The surface that the binder covered was built mainly from β-strands, with neighbouring loops and a stretch of helix, and it mixed charged side chains with nonpolar ones. It belonged to HypC, a hydrogenase isoenzymes formation protein from Planctomycetota. The binder was an antibody Fv.

The target sequence: MCLAVPGKMIECDGSNAVVDMQGNRVRIVRVLTPDARPGDWVLVHAGFSISTMDETTALETWDYLDGAYGAAELREEISAAREGEL

The starting design: VH: EVQLVESGGGLVQPGRSLRLSCTASGFTFSDYKMSWVRQAPGKGLEWVAEIISGSFGDHTEYAESVKGRFTISRDDSKSIVYLQMNSLRTEDTALYYCTREGFLADSSTGIELDVMDVWGKGTTVTVSS VL: DIQMTQSPSSVSASVGDRVTITCRASQSILNYFNWYQQKPGKAPKLLIYAASNLQSGVPSRFSGSGSGTDFTLTISSLQPEDFASYFCQQDLYYPFTFGGGTKVEME

Here is the predicted structure of the unmutated complex.
Amino acid sequence: MCLAVPGKMIECDGSNAVVDMQGNRVRIVRVLTPDARPGDWVLVHAGFSISTMDETTALETWDYLDGAYGAAELREEISAAREGEL
Amino acid sequence: EVQLVESGGGLVQPGRSLRLSCTASGFTFSDYKMSWVRQAPGKGLEWVAEIISGSFGDHTEYAESVKGRFTISRDDSKSIVYLQMNSLRTEDTALYYCTREGFLADSSTGIELDVMDVWGKGTTVTVSS
Amino acid sequence: DIQMTQSPSSVSASVGDRVTITCRASQSILNYFNWYQQKPGKAPKLLIYAASNLQSGVPSRFSGSGSGTDFTLTISSLQPEDFASYFCQQDLYYPFTFGGGTKVEME
């Protein structure tokens, strides 16, 4: 299963958005979550926002991911998974 | 037909300010993200700032080297992007390009991406004692 | 910040030669990767976007490949107008970053 990571949407424009993933501001494609708006949390997978989620769930997910992987390991796993799919 | 024309460059002393302008024509300006990119003499390219028009105001992003000193803004009614450069340093000496981020489709997915597809010819800023 | 390491820094070539330029990102940038051409005294011109897509008006002798961290620009048969500097760029993570450039010059 490819890793999906919560991010807070900072801005969106057309098919694209800027998401903050624990301090890393990243461009993503939002065509699968057209109702997501700045301030909303989204689940990011392979460069896409694939669902919205509430803030509590997003923060709990990050707490779990930080406990399981550490931030550096998590970024490396996300990068490896995205490379294979694109 | 699509054109970007930069102006406002000049010779200034360290610590002083300049305001650059970029006048756009030939496209619907408010639909496009705009950036400034600079090139020091004989050197490579460095992205400086980006501005995105949004329903809730403009979103801006900055290179760390200029954050807090430079401010990007836009006037969509005049089709102009500005770069207010305060507290100028000698390392800010460069040719400053205005760029438009066009909507270009990735042929494999059909998804449109923002890419710096149009560049102006630049305006020179020299910061020297 | 994402470091973009471009190689070689220069290449001497003749008309008709195949030229290959590489660029490596310090972490995966997916296909958020562009190539630009810059002639002396001119602004950069977009050649390739999203790693492999040719910009409108760019000759088919230019091609791009790669994803993730390793990217390549190839000029299949060098023409006189192709002597220029070439820059790679990532636009996934802020701040956007460019490679140091490759100067292609006449042998």
């Amino acid at each position: 299963m490819c890793l999906a990571v919560p991010g807070k949407m900072i801005e969106c424009d057309g098919s694209n958005a800027v998401v903050d993933m624990q301090g890393n501001r990243v461009r993503i494609v939002r065509v699968l979550t057209p109702d997501a708006r700045p301030g909303d949390w989204v689940l990011v997978h392979a460069g896409f926002s694939i669902s919205t989620m509430d803030e509590t769930t997003a923060l709990e997910t990050w707490d779990y991911l930080d406990g399981a992987y550490g931030a550096a390991e998590l970024r490396e796993e996300i990068s490896a998974a995205r490379e294979g799919e694109l | 037909e699509v054109q970007l024309v930069e102006s406002g460059g000049g010779l200034v002393q360290p610590g002083r300010s300049l305001r650059l302008s970029c006048t756009a024509s030939g496209f619907t300006f408010s639909d496009y993200k705009m950036s400034w990119v600079r090139q020091a003499p004989g050197k490579g390219l460095e992205w400086v700032a980006e501005i995105i028009s949004g329903s809730f105001g403009d979103h801006t992003e900055y290179a760390e080297s200029v954050k807090g000193r430079f401010t990007i803004s836009r006037d969509d009614s005049k089709s102009i992007v500005y770069l207010q450069m305060n507290s100028l340093r000698t390392e800010d000496t460069a040719l400053y390009y205005c760029t438009r981020e066009g909507f270009l489709a990735d042929s494999s997915t059909g998804i449109e991406l923002d890419v710096m597809d149009v560049w102006g010819k630049g305006t020179t800023v020299t910061v020297s004692s | 910040d994402i470091q973009m390491t471009q190689s070689p820094s220069s290449v001497s070539a003749s008309v008709g030669d195949r030229v290959t330029i590489t660029c490596r990102a310090s972490q995966s940038i997916l296909n958020y990767f562009n190539w630009y051409q810059q002639k002396p005294g001119k602004a950069p011109k977009l050649l390739i976007y999203a790693a492999s897509n040719l910009q409108s008006g760019v000759p088919s002798r230019f091609s791009g490949s790669g994803s993730g961290t390793d990217f390549t620009l190839t000029i299949s048969s060098l023409q006189p107008e192709d002597f220029a500097s070439y820059f790679c760029q990532q636009d996934l993570y802020y701040p956007f970053t460019f490679g140091g450039g490759t100067k292609v010059e006449m042998e």

Every structure and outcome here was computed, and none was measured. Binder residues are labelled heavy or light, and numbering runs sequentially along each chain. Each step began from the best design so far and was compared with it.

## Step 1: light L30→I and Y94→A

The first step paired two swaps. Light L30, in CDR-L1, only grazed target G47. Light Y94, in CDR-L3, rested against target V18 and R25 and shared a backbone hydrogen bond with R25.

The modelled interaction got weaker. The variant could not be placed reliably on the target. Losing the tyrosine ring was a plausible cause, but the pair did not separate the two effects.

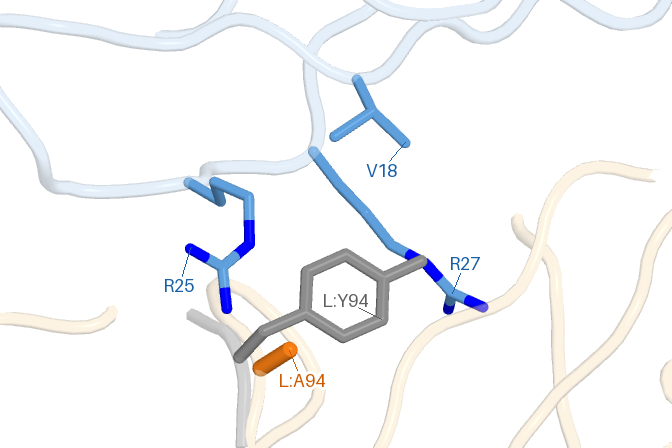
Light Y94→A laid onto the earlier pose, with the old side chain in gray, the new one in orange, and target V18, R25 and R27 in blue. In every panel, a dashed line is a polar contact in that particular model; some don't hold up in repeat predictions, and the text doesn't count them.

## Step 2: heavy K33→N and E101→R

Heavy K33, in CDR-H1, touched target D13 and sat near the like charge of target R27. Heavy E101, in CDR-H3, formed a salt bridge with that arginine.

Together, the swaps weakened the modelled interaction and left the pose uncertain. Turning an acidic partner of target R27 into another arginine probably replaced attraction with repulsion, though losing the lysine may also have mattered.

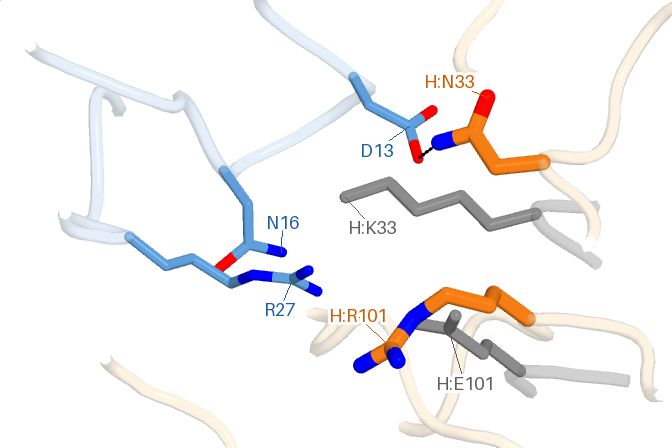
Heavy K33→N and E101→R beside target D13, N16 and R27.

## Step 3: light D91→N

Light D91, in CDR-L3, also formed a salt bridge with target R27.

With asparagine, the modelled interaction was weaker, so the starting design stayed. No dependable pose emerged. Asparagine keeps roughly the shape of aspartate without its charge, which suggested that the charge itself mattered.

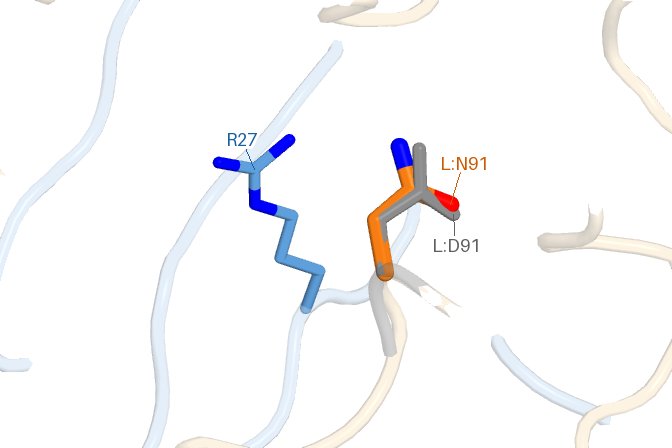
Light D91→N beside target R27.

## Step 4: heavy F103→K and D114→W

Both swaps fell in CDR-H3. Heavy F103 had no lasting contact, while heavy D114 hydrogen-bonded to target N16 and, through its backbone, to target R27.

The modelled interaction got stronger, and both swaps were carried forward. Heavy W114 gave up the bond to target N16, kept the backbone bond, and lay against target D13 and N16. Heavy K103 found no steady partner. The broad indole may have covered this surface better, but neither swap could take the credit alone.

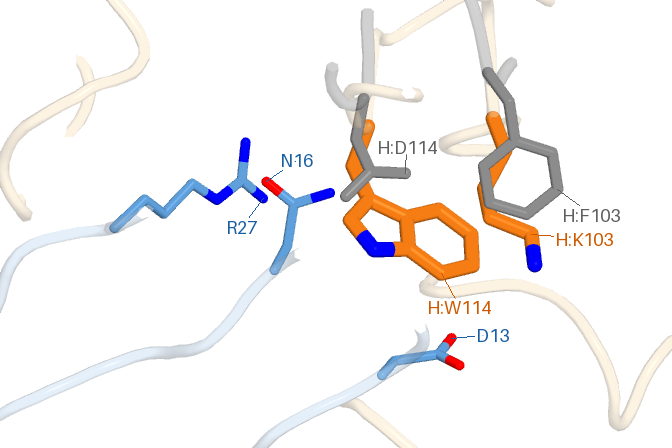
Heavy D114→W and F103→K with target D13, N16 and R27.

## Step 5: light S28→Y

Light S28, in CDR-L1, lay against E83 on the target's helix.

Tyrosine made the modelled interaction weaker. It held no steady contact with the target, so the ring may have been too bulky for the place the serine occupied.

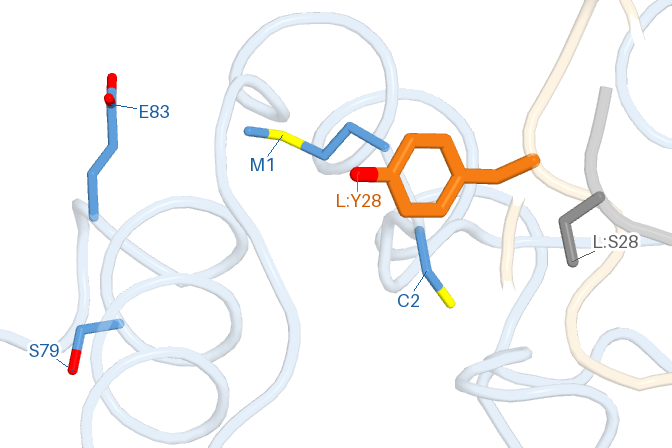
Light S28→Y with target M1, C2, S79 and E83.

## Step 6: heavy F56→S

The ring of heavy F56, in CDR-H2, leaned on target P38.

This swap strengthened the modelled interaction and joined the best design so far. The serine had no steady contact, but salt bridges appeared from heavy K33 to target E11 and from heavy K103 to target D13. Heavy I52 also reached D13. Removing the ring may have let the heavy loops settle closer to these acids.

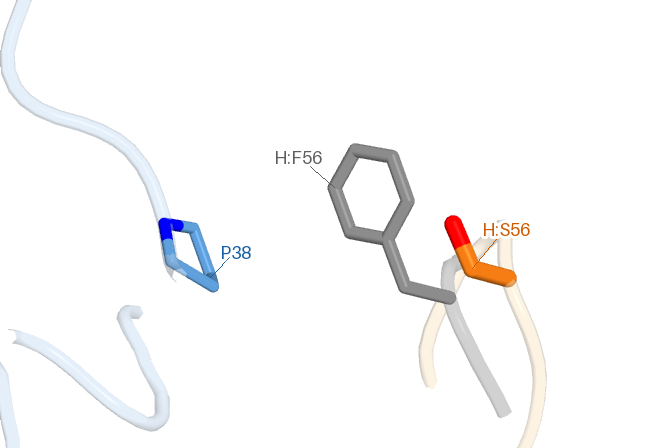
Heavy F56→S beside target P38.

## Step 7: heavy I111→Q

Heavy I111, in CDR-H3, sat on the nonpolar side chains of target V29 and F48.

The modelled interaction became much weaker, with no reliable pose. A polar amide was probably a poor match for this patch, which offered little to replace its hydrogen bonds with water.

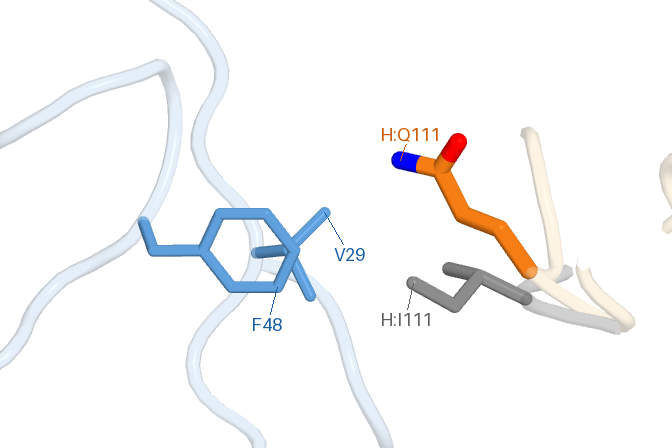
Heavy I111→Q laid onto the earlier pose, with target V29 and F48.

## Step 8: light Y94→E

Light Y94 still covered target V18 and R25, with its backbone bonded to R25. Glutamate put a negative charge in place of its ring.

The result was a much weaker modelled interaction. The pose was unresolved, but any attraction to target R25 apparently failed to repay the lost packing.

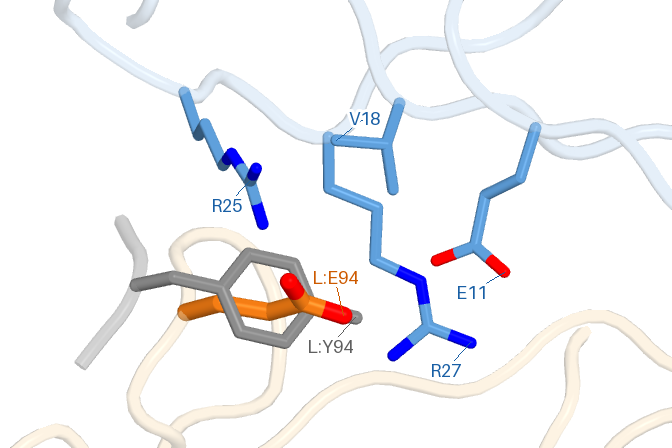
Light Y94→E with target E11, V18, R25 and R27.

## Step 9: heavy K103→F

This swap restored the starting residue at heavy position 103, where lysine now formed a salt bridge with target D13.

The modelled interaction weakened, and lysine stayed. Phenylalanine still touched D13 but could not pair with its charge. That suggested the lysine contributed in its own right, at least with heavy S56 present.

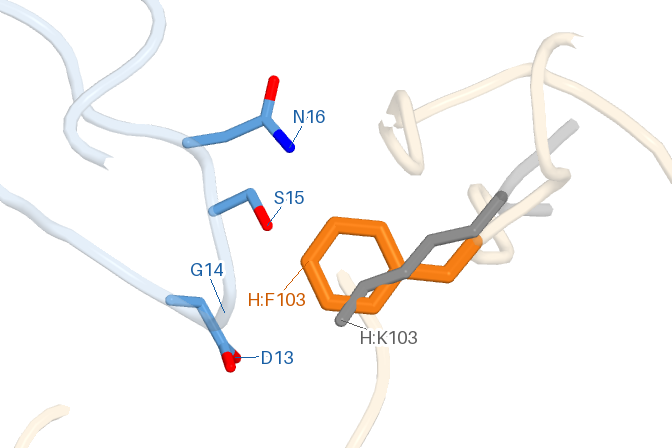
Heavy K103→F with target D13, G14, S15 and N16.

## Step 10: light L30→I

One swap from the first step returned alone. Light L30 by now rested against target E83.

Isoleucine gave a weaker modelled interaction. It kept the E83 contact, while heavy I52 lost its touch on target D13. Branching nearer the backbone may have shifted the fit, but the contacts gave no clear explanation.

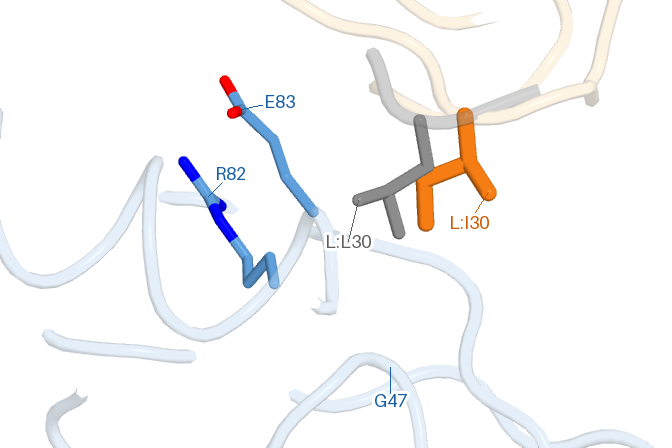
Light L30→I with target G47, R82 and E83.

## Step 11: light Y32→V

Light Y32, in CDR-L1, lay against target R27.

With valine, the modelled interaction got much weaker, and the binder could not be placed with confidence. An aromatic ring can stack against arginine's flat, charged end, and a short aliphatic side chain probably could not replace that support.

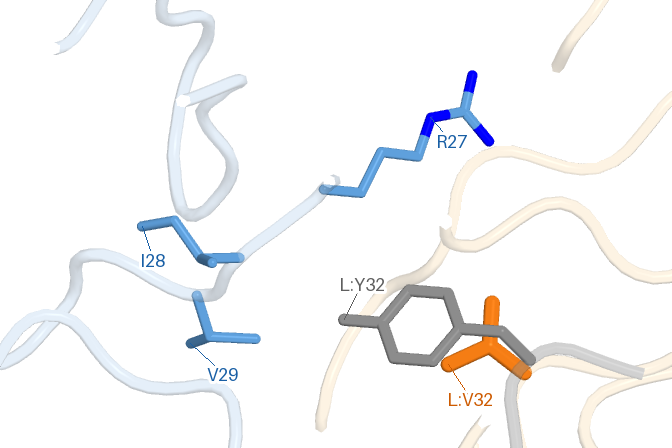
Light Y32→V laid onto the earlier pose, with target R27, I28 and V29.

## Step 12: light Y94→M

Here flexible, nonpolar methionine replaced the tyrosine that covered target V18 and R25.

The modelled interaction weakened sharply, leaving no trustworthy pose. Alongside the alanine and glutamate variants, this suggested that the site favored the tyrosine's flat ring, perhaps also to steady the backbone bond to target R25.

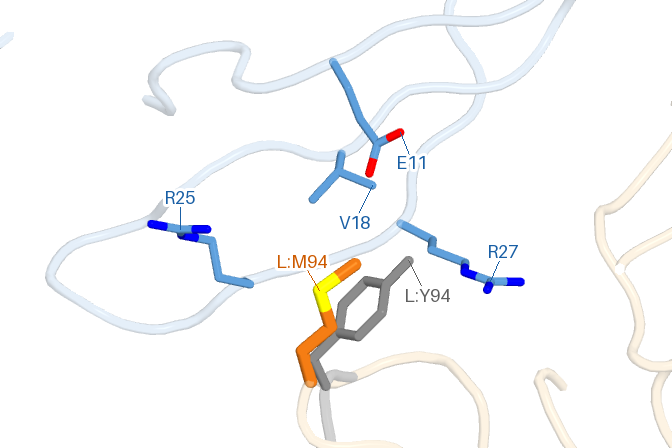
Light Y94→M with target E11, V18, R25 and R27.

## Step 13: light Y32→I

Isoleucine, one carbon larger than valine, took the place of the tyrosine against target R27.

It made the modelled interaction much weaker, and the pose was again uncertain. Both aliphatic replacements pointed to a need for the ring or its hydroxyl, though their shared β-branching may also have hurt.

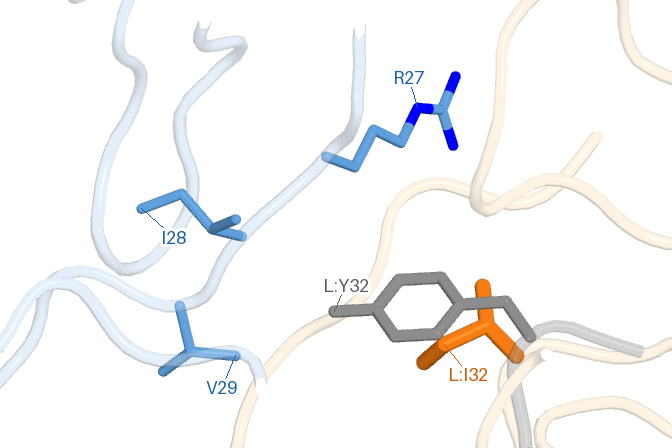
Light Y32→I with target R27, I28 and V29.

## Step 14: light Y32→V and L92→V

Light Y32 touched target R27. Light L92, in CDR-L3, touched target V26 and R27 and bonded backbone to backbone with R27.

A much weaker modelled interaction followed, without a reliable pose. Light Y32→V had already caused a large loss alone, so the effect of light L92→V could not be read.

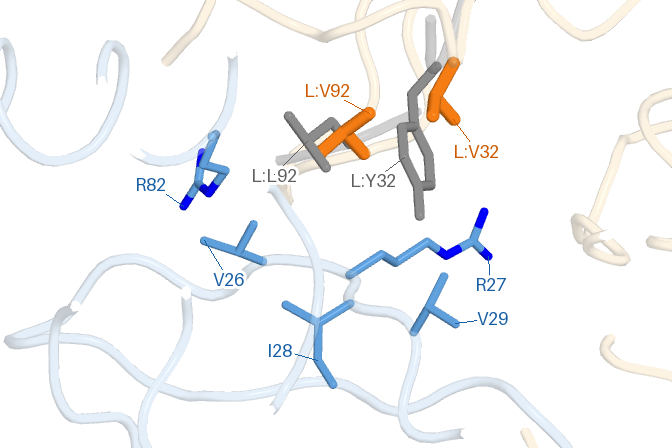
Light L92→V and Y32→V laid onto the earlier pose, with target V26, R27, I28, V29 and R82.

## Step 15: heavy I52→S

Heavy I52, in CDR-H2, pressed against target E11 and D13.

The modelled interaction became much stronger, and the swap was kept. Serine retained the E11 contact, and heavy W114 now also reached target A17 and V18. The gain came even though heavy E50 approached the like charge of target E11 and light Y93 lost contact with target R82. A small polar residue probably suited the acidic surroundings and left room for the tryptophan to settle.

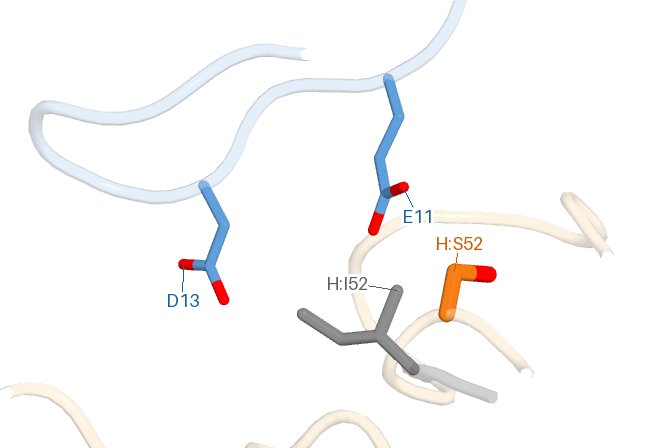
Heavy I52→S beside target E11 and D13.

## Step 16: heavy K33→R and light Y93→T

Heavy K33 formed a salt bridge with target E11, close to target R27. Light Y93, in CDR-L3, rested on target V26.

The modelled interaction was about unchanged, and neither swap was kept. Arginine preserved the bridge, while threonine traded V26 for a hydrogen bond to target R82. Heavy S52 lost its contact with target E11, heavy K103 its bridge to D13, and heavy E112 its backbone bond to S15. Gains and losses may have cancelled.

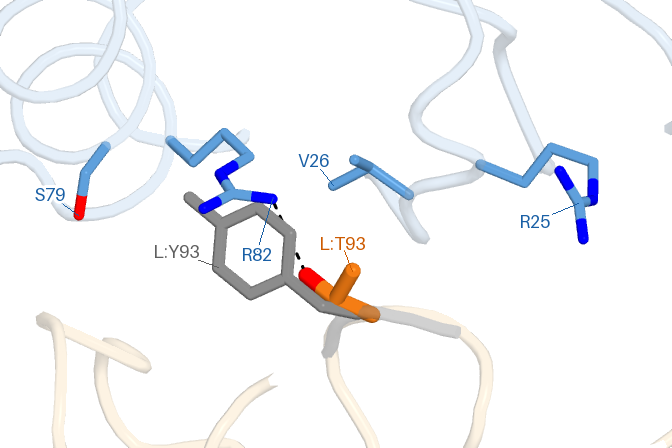
Light Y93→T with target R25, V26, S79 and R82.

## Step 17: heavy K33→N and L113→Y

Heavy K33 still paired with target E11, whereas heavy L113, in CDR-H3, only brushed target N16 and V29.

This pair left the modelled interaction weaker. Asparagine merely skimmed target E11 and R27, and tyrosine engaged no more than leucine had. Heavy S52 lost target E11, and light L30 lost target R82. The missing salt bridge was a likely cause, though it was not isolated.

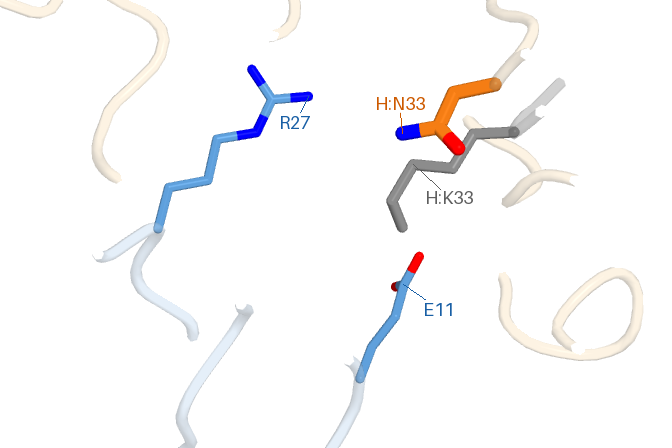
Heavy K33→N beside target E11 and R27.

## Step 18: light L92→E

Light L92 lay against target V26 and held its backbone bond with target R27.

The modelled interaction stayed about level, so leucine remained. Glutamate kept the backbone bond and exchanged the V26 contact for a salt bridge with target R82. Hydrogen bonds also appeared from heavy S56 to target E11 and from light Y93 to R82. These polar contacts seemed to offset the lost packing.

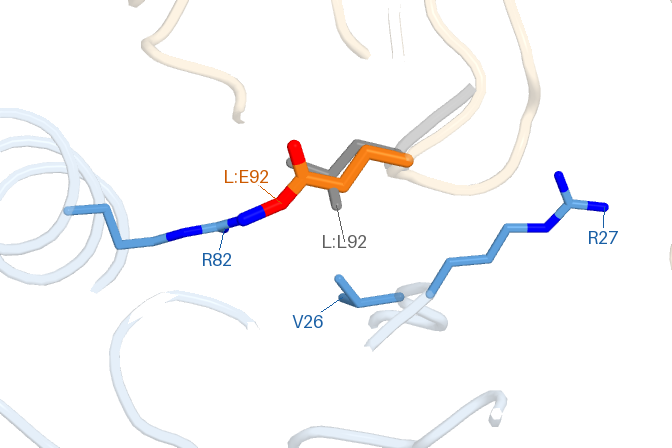
Light L92→E with target V26, R27 and R82.

## The overall best design

The best design came from step 15 and carried heavy I52→S, F56→S, F103→K and D114→W, with the light chain unchanged. Its modelled interaction was much stronger than the starting design's, and its interface was predicted with confidence.

Its sequence: VH: EVQLVESGGGLVQPGRSLRLSCTASGFTFSDYKMSWVRQAPGKGLEWVAEISSGSSGDHTEYAESVKGRFTISRDDSKSIVYLQMNSLRTEDTALYYCTREGKLADSSTGIELWVMDVWGKGTTVTVSS VL: DIQMTQSPSSVSASVGDRVTITCRASQSILNYFNWYQQKPGKAPKLLIYAASNLQSGVPSRFSGSGSGTDFTLTISSLQPEDFASYFCQQDLYYPFTFGGGTKVEME

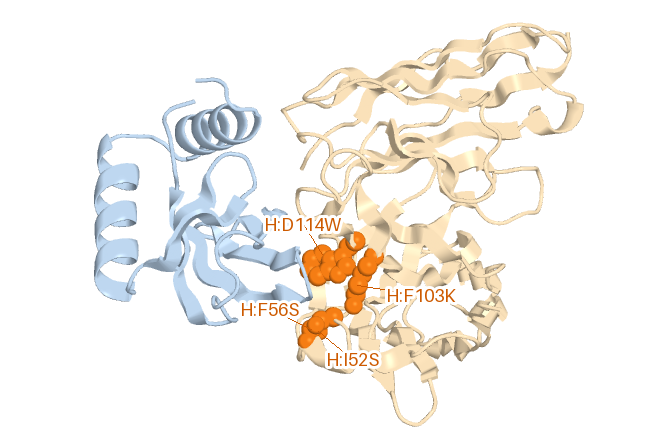
The whole final complex, with the target in pale blue, the binder in pale orange, and side chains that differ from the start as orange spheres.

## What the predictions favored

The predicted interface centred on target R27. The predictions favored surrounding it with acids, at heavy E50, heavy E101 and light D91, and with rings, at light Y32 and F96. Heavy E50 and light F96 were never varied, so their roles rested on contacts alone. Nearby, the favored arrangement had light Y94 over target V18 and R25, backbone bonds from light positions 92 and 94 to the target strand, and nonpolar heavy I111 on target V29 and F48.

Around target E11 and D13, the predictions favored positive charges at heavy 103 and probably heavy 33, with small polar residues at heavy 52 and 56. In the final design, heavy S56 hydrogen-bonded to the backbone of target C12. Heavy W114 spread from the acidic patch to target R27, although that swap was never tested alone.

Light 92 tolerated glutamate, and light 93 tolerated threonine within a paired swap. The changes to avoid, by these predictions, were removing acids around target R27, replacing the tyrosines at light 32 or 94, making heavy 111 polar, putting isoleucine at light 30, and placing bulky side chains at light 28 or heavy 52 and 56.